The patch of UPF0235 protein ENL64_08890, from an Anaerolineae bacterium, that this antibody Fv covered was made of two helical stretches and a loop following the first. It was a strongly charged surface, with arginines and glutamates set among a few hydrophobic side chains. All structures and binding effects described here were computed, and none was measured in a laboratory.

Target sequence: MKTLNWVGEDAFPVWVKPRAGRDQVIGLREGALHVALKSPPVEGRANEALLRFLAEVLEVRPGQVALVSGERSRHKVVRISGLAPEELRRRLEAVLRQVGGGEERHV

Starting design: VH: QVQLVESGGGVVQPGRSLRLSCAASGFTFDEYGMHWVRQTTGKGLEWVAIISYGGSVQYYADSVKGRLTISRDNSKNTLYLQMNSLRVEDTALYYCARQGYDPERTLIGMDIWGQGTMVTVSS VL: DIQMTQSPSTLSASVGDRVTITCRASQSIGDDLAWYQQKPGKAPNLLIYKASSLQSGVPSRFSGSGSGTEFTLTISSLQPDDFATYYCQQLYRGFTFGQGTRVEIK

Folding the sequences together gives this model.
């Protein structure tokens, strides 16, 4: 059974697929949220696009999403502030349900 | 003061296209997710689609996937529904609606609705 | 898909009556349920969110209860303004509405 490898109660790993046709949540990949982004893998732009996209996915404000690690890596850790841990979990579960057991791609 | 106004409805033949618009005023449009909901006498209210406040995330009801496309232009405070390959069963009053949030940012349902725009698909 | 079934479909009542409307989900949705009121020719209005929380501006005679699969909307003393159609909606997976309950004057 696939599960997200939470970092504490408010952060989780993200695996970024750059240069995609559109921004979207693909599903889970090796315990990380698998996210496709249109942005090229230029460090500042890709990170900004990821954080804005995740804010919209989770229905939080952009300032509530912070990059914890992985500034120059497609394997990142993201923290969400201003939500109770249980509510954050509910929202991520809802996102994954909407993806319908999302397709996991080889890398 | 908070208002949503739909437009673009009309009578069309099956297989044709329409684009609905929803003009928003009285609130900060780019802070809210937005929905389209349609209504018929036979089926009541039917959710169609949601778009995130920035426009990057969209979800659709299974019945409309691949034919209807939700979009928004935050610089014009306008929500859109592009309707392609229209069918008789798409005949309905189409509402736009704002996603509501409580002070703790929990999703609470649709707190502001427009008056609706009528789409009739008939041969 | 999560189906939402309301009962009754139509309810006849008099001013002052206590009215109860039931909504059942085909699977557990926790408390991710909203209630709406719709008057003829008008858009729906949000009444209740998270199963039991009253939306701002909604009279206190409205209340909601339930969790999981069974939910109720109660109007403690029906007023003339309350003759309308009521819809429940789940927000757990998608945004499915119930079929509606029309409350009519007896």
């Amino acid at each position: 059974m696939k599960t997200l490898n939470w970092v504490g109660e408010d952060a989780f790993p993200v695996w970024v697929k750059p240069r995609a046709g559109r921004d979207q949540v693909i599903g889970l990949r090796e315990g990380a949220l698998h996210v496709a982004l249109k942005s090229p893998p230029v460090e500042g732009r890709a990170n900004e696009a990821l954080l804005r996209f995740l804010a919209e996915v989770l229905e939080v404000r952009p300032g509530q999403v912070a990059l914890v690690s992985g500034e120059r890596s497609r394997h990142k850790v993201v923290r969400i502030s201003g939500l109770a841990p249980e509510e954050l979990r509910r929202r991520l579960e809802a996102v994954l349900r909407q993806v319908g057991g999302g397709e996991e791609r080889h890398v | 003061q908070v208002q949503l106004v739909e437009s673009g409805g009309g009578v069309v033949q099956p297989g044709r296209s329409l684009r609905l618009s929803c003009a928003a005023s009285g609130f900060t449009f780019d802070e809210y997710g937005m929905h389209w909901v349609r209504q018929t006498t036979g089926k009541g209210l039917e959710w169609v689609a949601i778009i995130s406040y920035g426009g990057s995330v969209q979800y659709y009801a299974d019945s409309v996937k691949g034919r209807l496309t939700i979009s928004r232009d935050n610089s014009k405070n306008t929500l859109y529904l592009q309707m392609n390959s229209l069918r008789v069963e798409d005949t309905a009053l189409y509402y736009c609606a704002r996603q509501g949030y409580d002070p703790e940012r929990t999703l609470i349902g649709m707190d502001i609705w427009g008056q609706g725009t009528m789409v009739t698909v008939s041969s | 898909d999560i189906q939402m079934t309301q009962s009754p479909s139509t309810l006849s009542a008099s001013v002052g009556d206590r009215v109860t409307i039931t909504c059942r989900a085909s699977q557990s949705i926790g408390d991710d349920l909203a209630w709406y009121q719709q008057k003829p020719g008008k858009a729906p209005n949000l009444l209740i969110y998270k199963a039991s929380s009253l939306q701002s501006g909604v009279p206190s005679r409205f209340s909601g209860s339930g969790s999981g699969t069974e939910f109720t909307l109660t109007i403690s003393s029906l007023q003339p303004d309350d003759f309308a159609t009521y819809y429940c909606q789940q927000l757990y997976r998608g945004f499915t509405f119930g079929q509606g309950t029309r409350v009519e004057i007896k």

Numbering runs sequentially along each chain, and binder residues are marked VH or VL. At the start, the VH loops lay mainly against target F53 to R61, while the VL loops met target R90 and R97.

## Candidate 1: VL Y92F

With VL Y92F, in CDR-L3, computed binding went down. The tyrosine had packed against target R97 and hydrogen-bonded to it through both backbone and side chain. Phenylalanine lacks the hydroxyl, which may have mattered here, but the variant had no reliable pose to inspect.

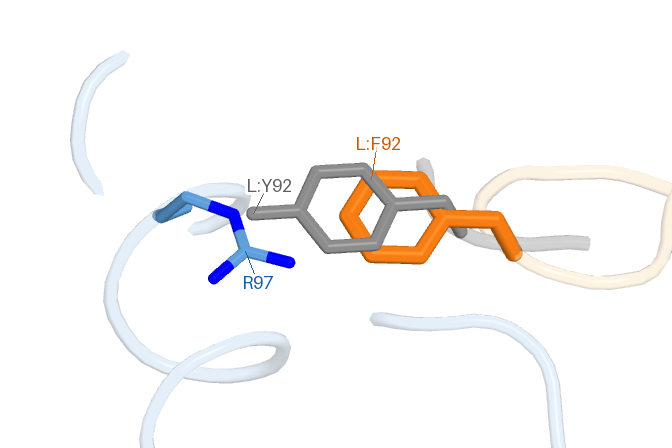
VL Y92F beside target R97, with the old side chain gray, the new one orange and target residues blue. Here and below, any dashes link polar atoms that lie close in one sampled model; the text follows the consensus of the predictions, so the two can differ.

## Candidate 2: VH G54Y

VH G54Y lowered computed binding. This CDR-H2 glycine had made a backbone hydrogen bond to target E56. The variant could not be placed with confidence, and one possible reason is that the loop could not accommodate a large ring so close to the helix.

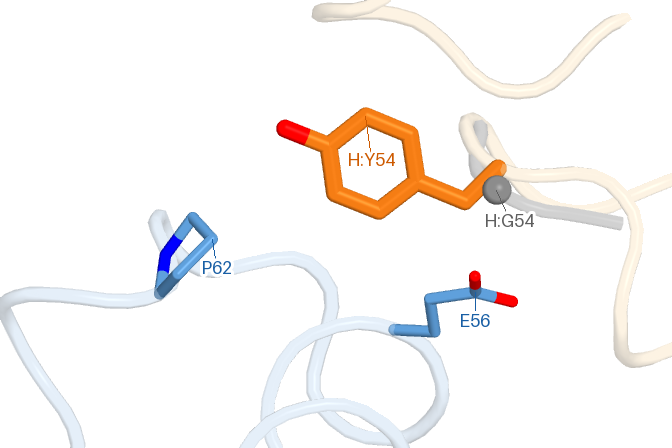
VH G54Y with target E56 and P62.

## Candidate 3: VL D32Y

Computed binding held about level after VL D32Y, in CDR-L1. The aspartate's salt bridge with target R90 gave way to a tyrosine that packed on target E87 and R90 and hydrogen-bonded to E87.

The pose also shifted. VL L91 and Y92 gained backbone hydrogen bonds to target R90, but VL Y92 lost its packing and side-chain bond with target R97, and VH G54 lost its bond to target E56. Gains and losses apparently cancelled, and the change was not kept.

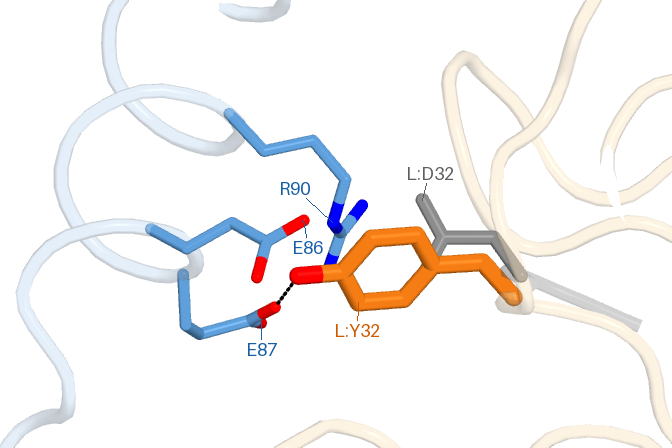
VL D32Y with target E86, E87 and R90, the old binder laid onto the new pose.

## Candidate 4: VH Y53R

Changing CDR-H2 by VH Y53R sent computed binding down. The tyrosine had rested on target E56 and hydrogen-bonded to the backbone of target V60. A flexible, charged arginine may have been a poor substitute for that ring and hydroxyl, though its pose was too uncertain to tell.

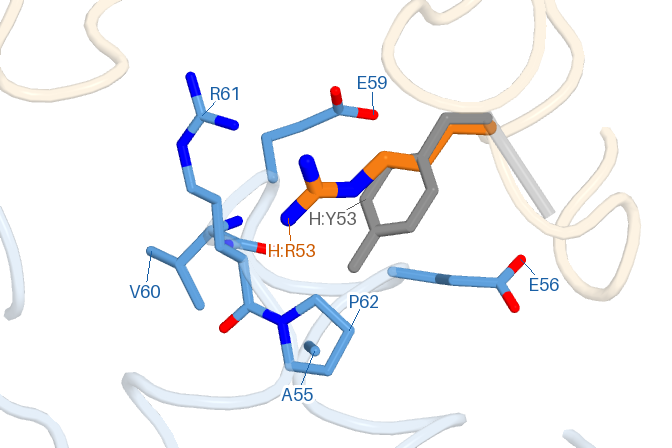
VH Y53R laid onto the earlier design's pose, with target A55, E56 and E59 to P62.

## Candidate 5: VH S56R

Computed binding went up with VH S56R, which became the best design so far. The CDR-H2 serine had touched target F53 and hydrogen-bonded to target E56. Arginine kept the backbone bond to E56, added a salt bridge with it, and packed along both E56 and target R52. The longer side chain's contacts seemed to outweigh any repulsion from R52.

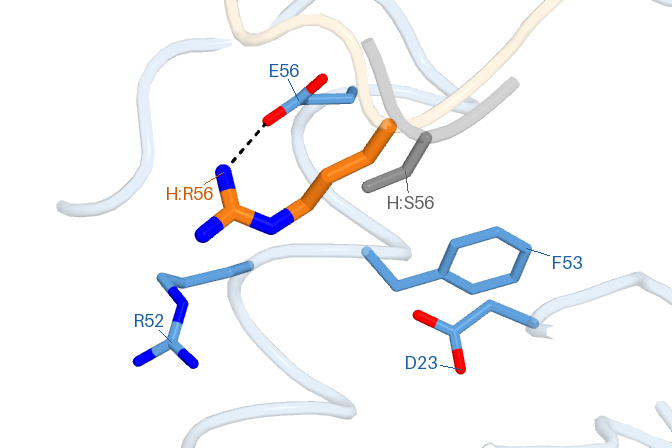
VH S56R with target D23, R52, F53 and E56.

## Candidate 6: VH V57I

VH V57I brought computed binding down sharply. This CDR-H2 valine had nestled against target F53, E56 and V57, a largely hydrophobic spot. Isoleucine is only one carbon larger, so the result suggested a very tight fit, but no trustworthy pose emerged to confirm a clash.

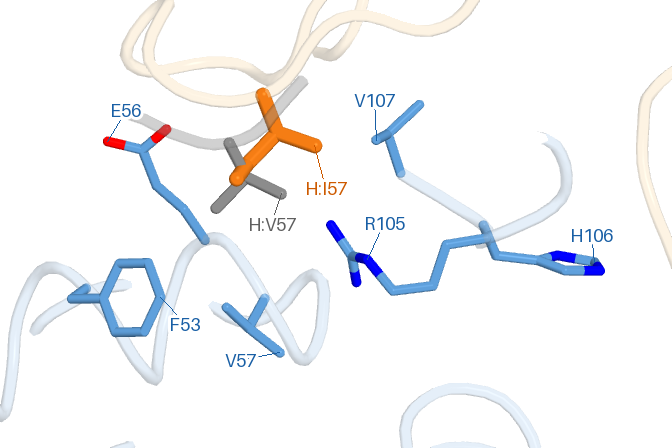
VH V57I with target F53, E56, V57 and R105 to V107.

## Candidate 7: VL G94L

VL G94L raised computed binding and joined VH R56 in the best design so far. The CDR-L3 glycine had only grazed target Q98, whereas the leucine formed a backbone hydrogen bond to it. Since the new contact came from the main chain, replacing flexible glycine may have steadied the loop in a suitable shape.

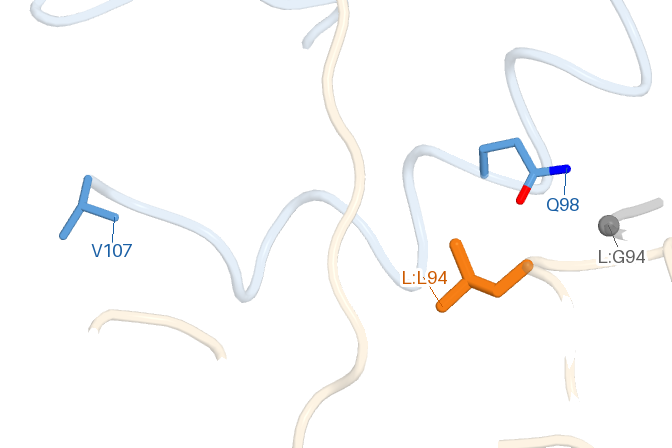
VL G94L with target Q98 and V107.

## Candidate 8: VH Y53F

A large drop in computed binding followed VH Y53F. The change kept the ring that had packed on target E56 but removed the hydroxyl that had bonded to the backbone of target V60, and the pose became unreliable. Taken with the arginine result, this suggested that the site needed a hydrogen-bonding group held exactly where tyrosine holds it.

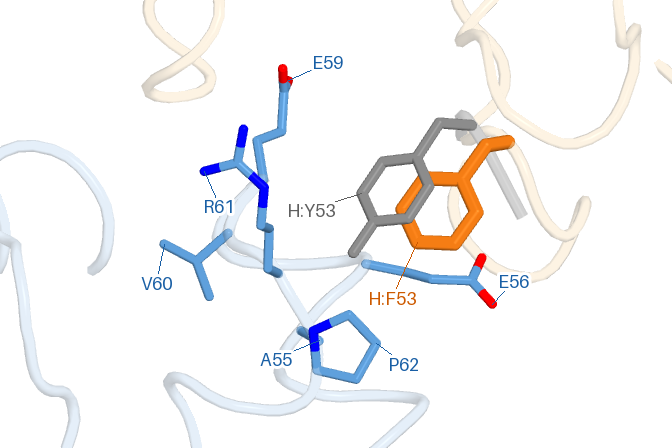
VH Y53F with target A55, E56 and E59 to P62.

## Candidate 9: VH E31W

With VH E31W, in CDR-H1, computed binding fell steeply. The glutamate had formed a salt bridge with target R61 in the starting design, but by now it hardly reached that residue, and the tryptophan did no more. The contacts did not explain so large a loss.

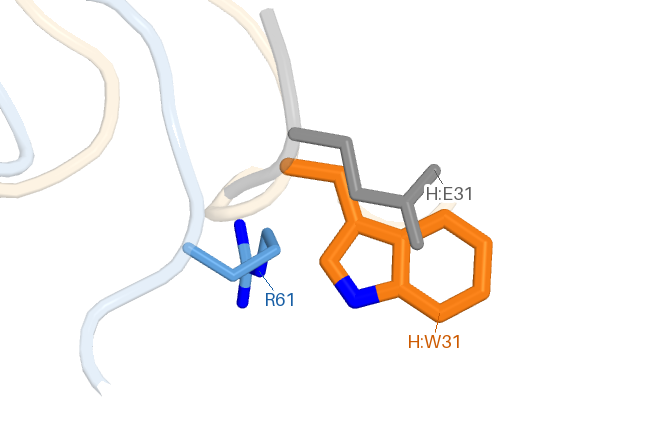
VH E31W with target R61.

## Candidate 10: VH Q99R

VH Q99R pushed computed binding up and was carried forward. The CDR-H3 glutamine had made no lasting contact with the target. Arginine reached target E59, packing against it and forming a salt bridge, a natural pairing for this loop glutamate.

Nearby, VH Y53 gained packing on target A55 and E59, and VH D30 gained a backbone hydrogen bond to target R61, while VH E104 lost one to target R91. The benefit may therefore have included a closer fit around the target loop.

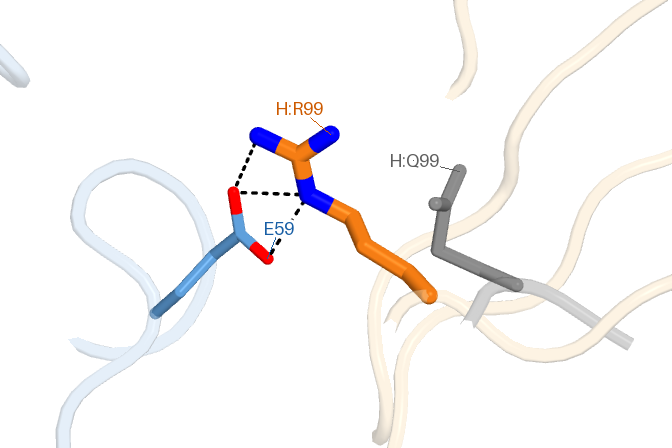
VH Q99R with target E59.

## Candidate 11: VL Y92F

Tried again on the updated design, VL Y92F left computed binding about the same. Both rings packed on target R97 and made a backbone hydrogen bond to it. The tyrosine's side-chain bond was already absent in this design, which could explain why removing the hydroxyl now cost so little. Tyrosine stayed.

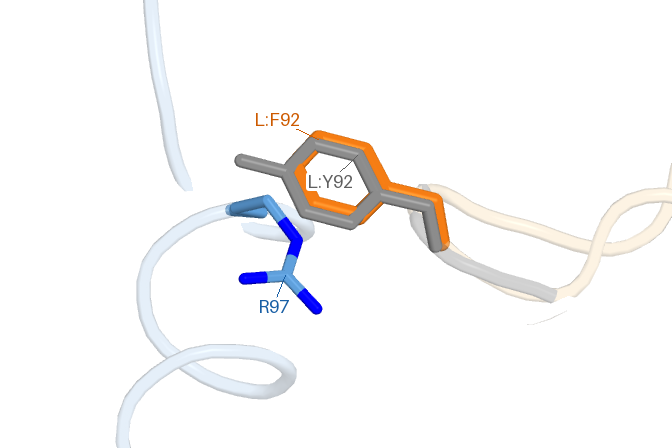
VL Y92F with target R97 in the updated design.

## Candidate 12: VL D32E

Computed binding rose with VL D32E, giving a new best design so far. By this stage the aspartate had been paired with target R97. Glutamate instead formed a salt bridge with target R90 and packed against it. In CDR-H3, VH T106 gained packing on target E87 and VH L107 a backbone hydrogen bond to R90.

The extra carbon plausibly let one side chain supply both packing and opposite charge, where the earlier tyrosine had packed without the charge.

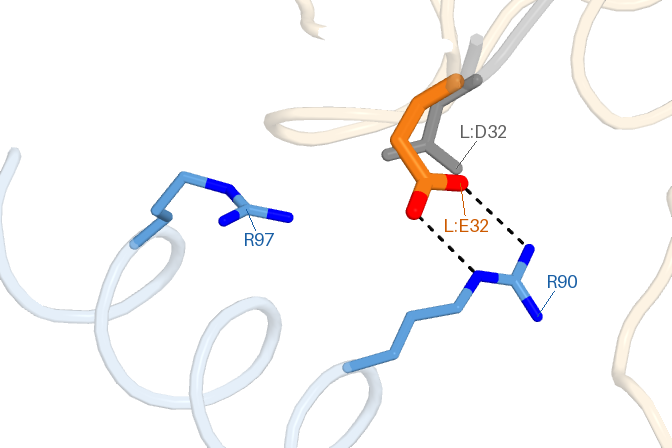
VL D32E with target R90 and R97.

## Candidate 13: VL L94Y

VL L94Y made little difference to computed binding, so leucine remained. Tyrosine preserved the backbone hydrogen bond to target Q98, packed on that residue and added a bond to its backbone. These extra contacts brought no clear predicted gain.

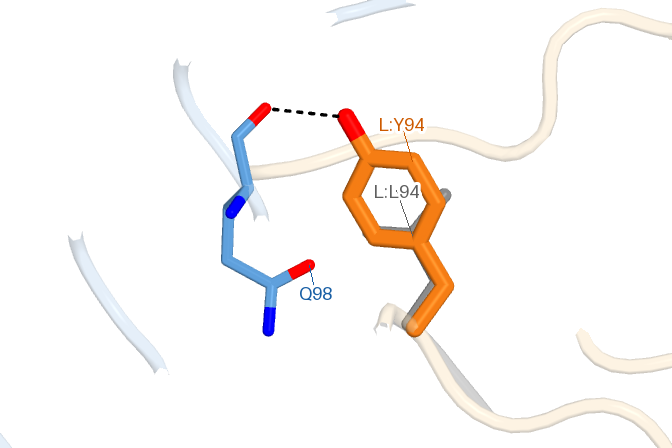
VL L94Y with target Q98.

## Candidate 14: VL R93K

After VL R93K, in CDR-L3, computed binding was essentially unchanged. Arginine had packed on target R97 and hydrogen-bonded to its backbone. Lysine lost the bond but packed on target R97 and G101, so either long, basic side chain seemed to serve. Arginine was retained.

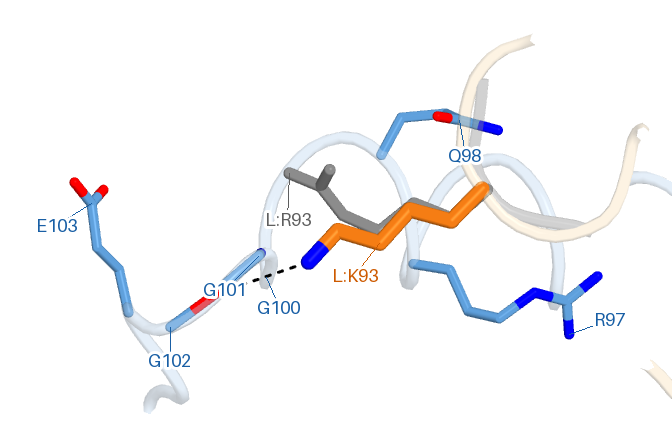
VL R93K with target R97, Q98 and G100 to E103.

## Candidate 15: VH R99G

VH R99G drove computed binding far down. Glycine gave up the salt bridge and packing with target E59. VH Y53 also lost its packing on target A55 and E59, and VH D30 its bond to target R61, undoing the gains that had arrived with arginine. New hydrogen bonds from VH E104 to target R91 and VH T106 to target E87 did not compensate, supporting the idea that VH R99 anchored this region.

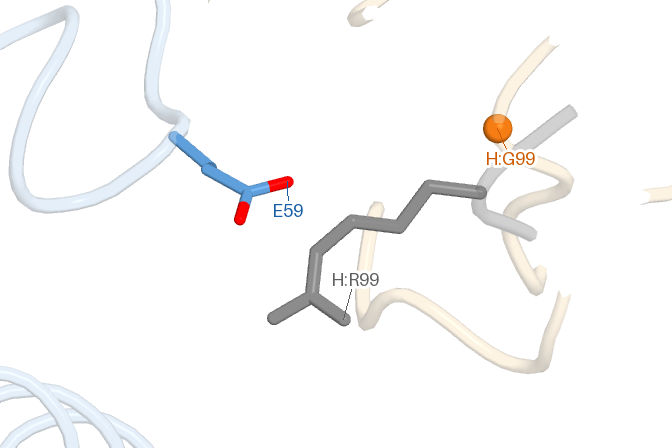
VH R99G with target E59.

## Candidate 16: VH R56K

Computed binding stayed about where it was with VH R56K, and the change was not adopted. Lysine kept the packing and backbone bond with target E56 but lost the salt bridge, and it lay against target F53 instead of R52. VH V57 lost its packing on F53, while VL R93 gained contacts with target G101. The salt bridge thus looked dispensable when a long, basic side chain still lay along E56.

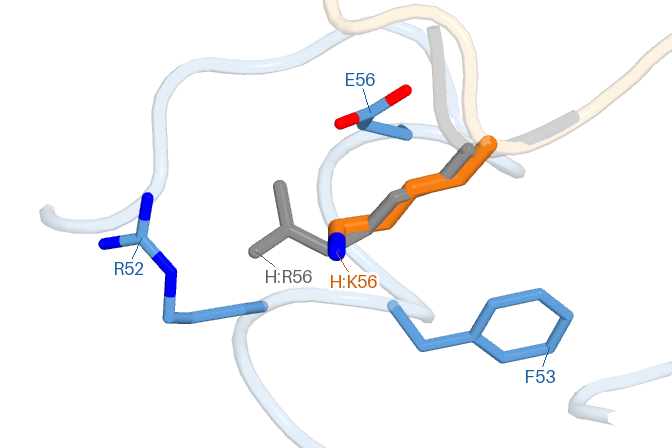
VH R56K with target R52, F53 and E56.

## Candidate 17: VL L94F

VL L94F had no clear effect on computed binding and was set aside. Phenylalanine added packing on target Q98 and kept the backbone hydrogen bond. Leucine, tyrosine and phenylalanine all shared that bond and fared alike, suggesting that it mattered more than the side chain's identity.

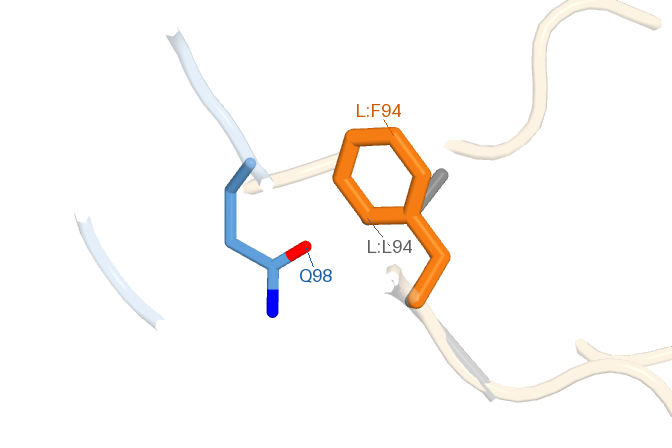
VL L94F with target Q98.

## The final design

The best design overall was candidate 12, carrying VH S56R, VH Q99R, VL G94L and VL D32E. Its computed binding was far above that of the start, and its interface was predicted with confidence.

Final design: VH: QVQLVESGGGVVQPGRSLRLSCAASGFTFDEYGMHWVRQTTGKGLEWVAIISYGGRVQYYADSVKGRLTISRDNSKNTLYLQMNSLRVEDTALYYCARRGYDPERTLIGMDIWGQGTMVTVSS VL: DIQMTQSPSTLSASVGDRVTITCRASQSIGDELAWYQQKPGKAPNLLIYKASSLQSGVPSRFSGSGSGTEFTLTISSLQPDDFATYYCQQLYRLFTFGQGTRVEIK

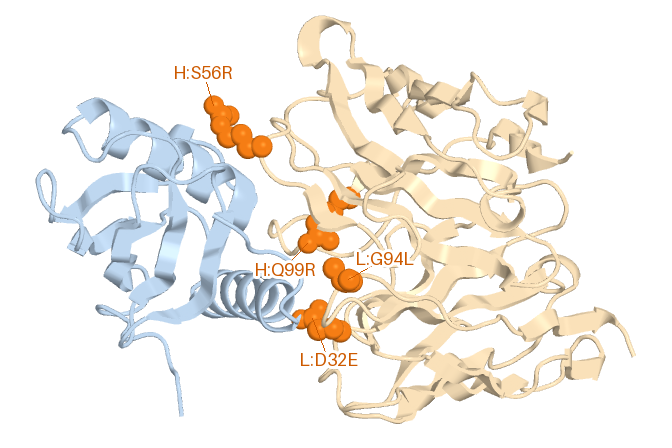
The whole final complex, with the target pale blue, the binder pale orange and side chains that differ from the start as orange spheres.

## What this target wants

Around target E56 and E59, the predictions favored long, basic side chains: arginine or lysine at VH 56 and arginine at VH 99. They also favored leaving the rest of CDR-H2 intact, with tyrosine at VH 53 bonding to the backbone of target V60, glycine at VH 54, and valine at VH 57 against target F53 and V57.

On the other helix, they favored glutamate at VL 32 to meet target R90, an aromatic ring at VL 92 and a long, basic residue at VL 93 against target R97, and leucine or an aromatic residue at VL 94 with its backbone bonded to target Q98. Tyrosine was the safer ring at VL 92, since phenylalanine was tolerated in only one setting.

The predictions weighed against added bulk at VH 54 or 57, replacing VH Y53 even with phenylalanine, tryptophan at VH 31, and stripping the side chain from VH 99.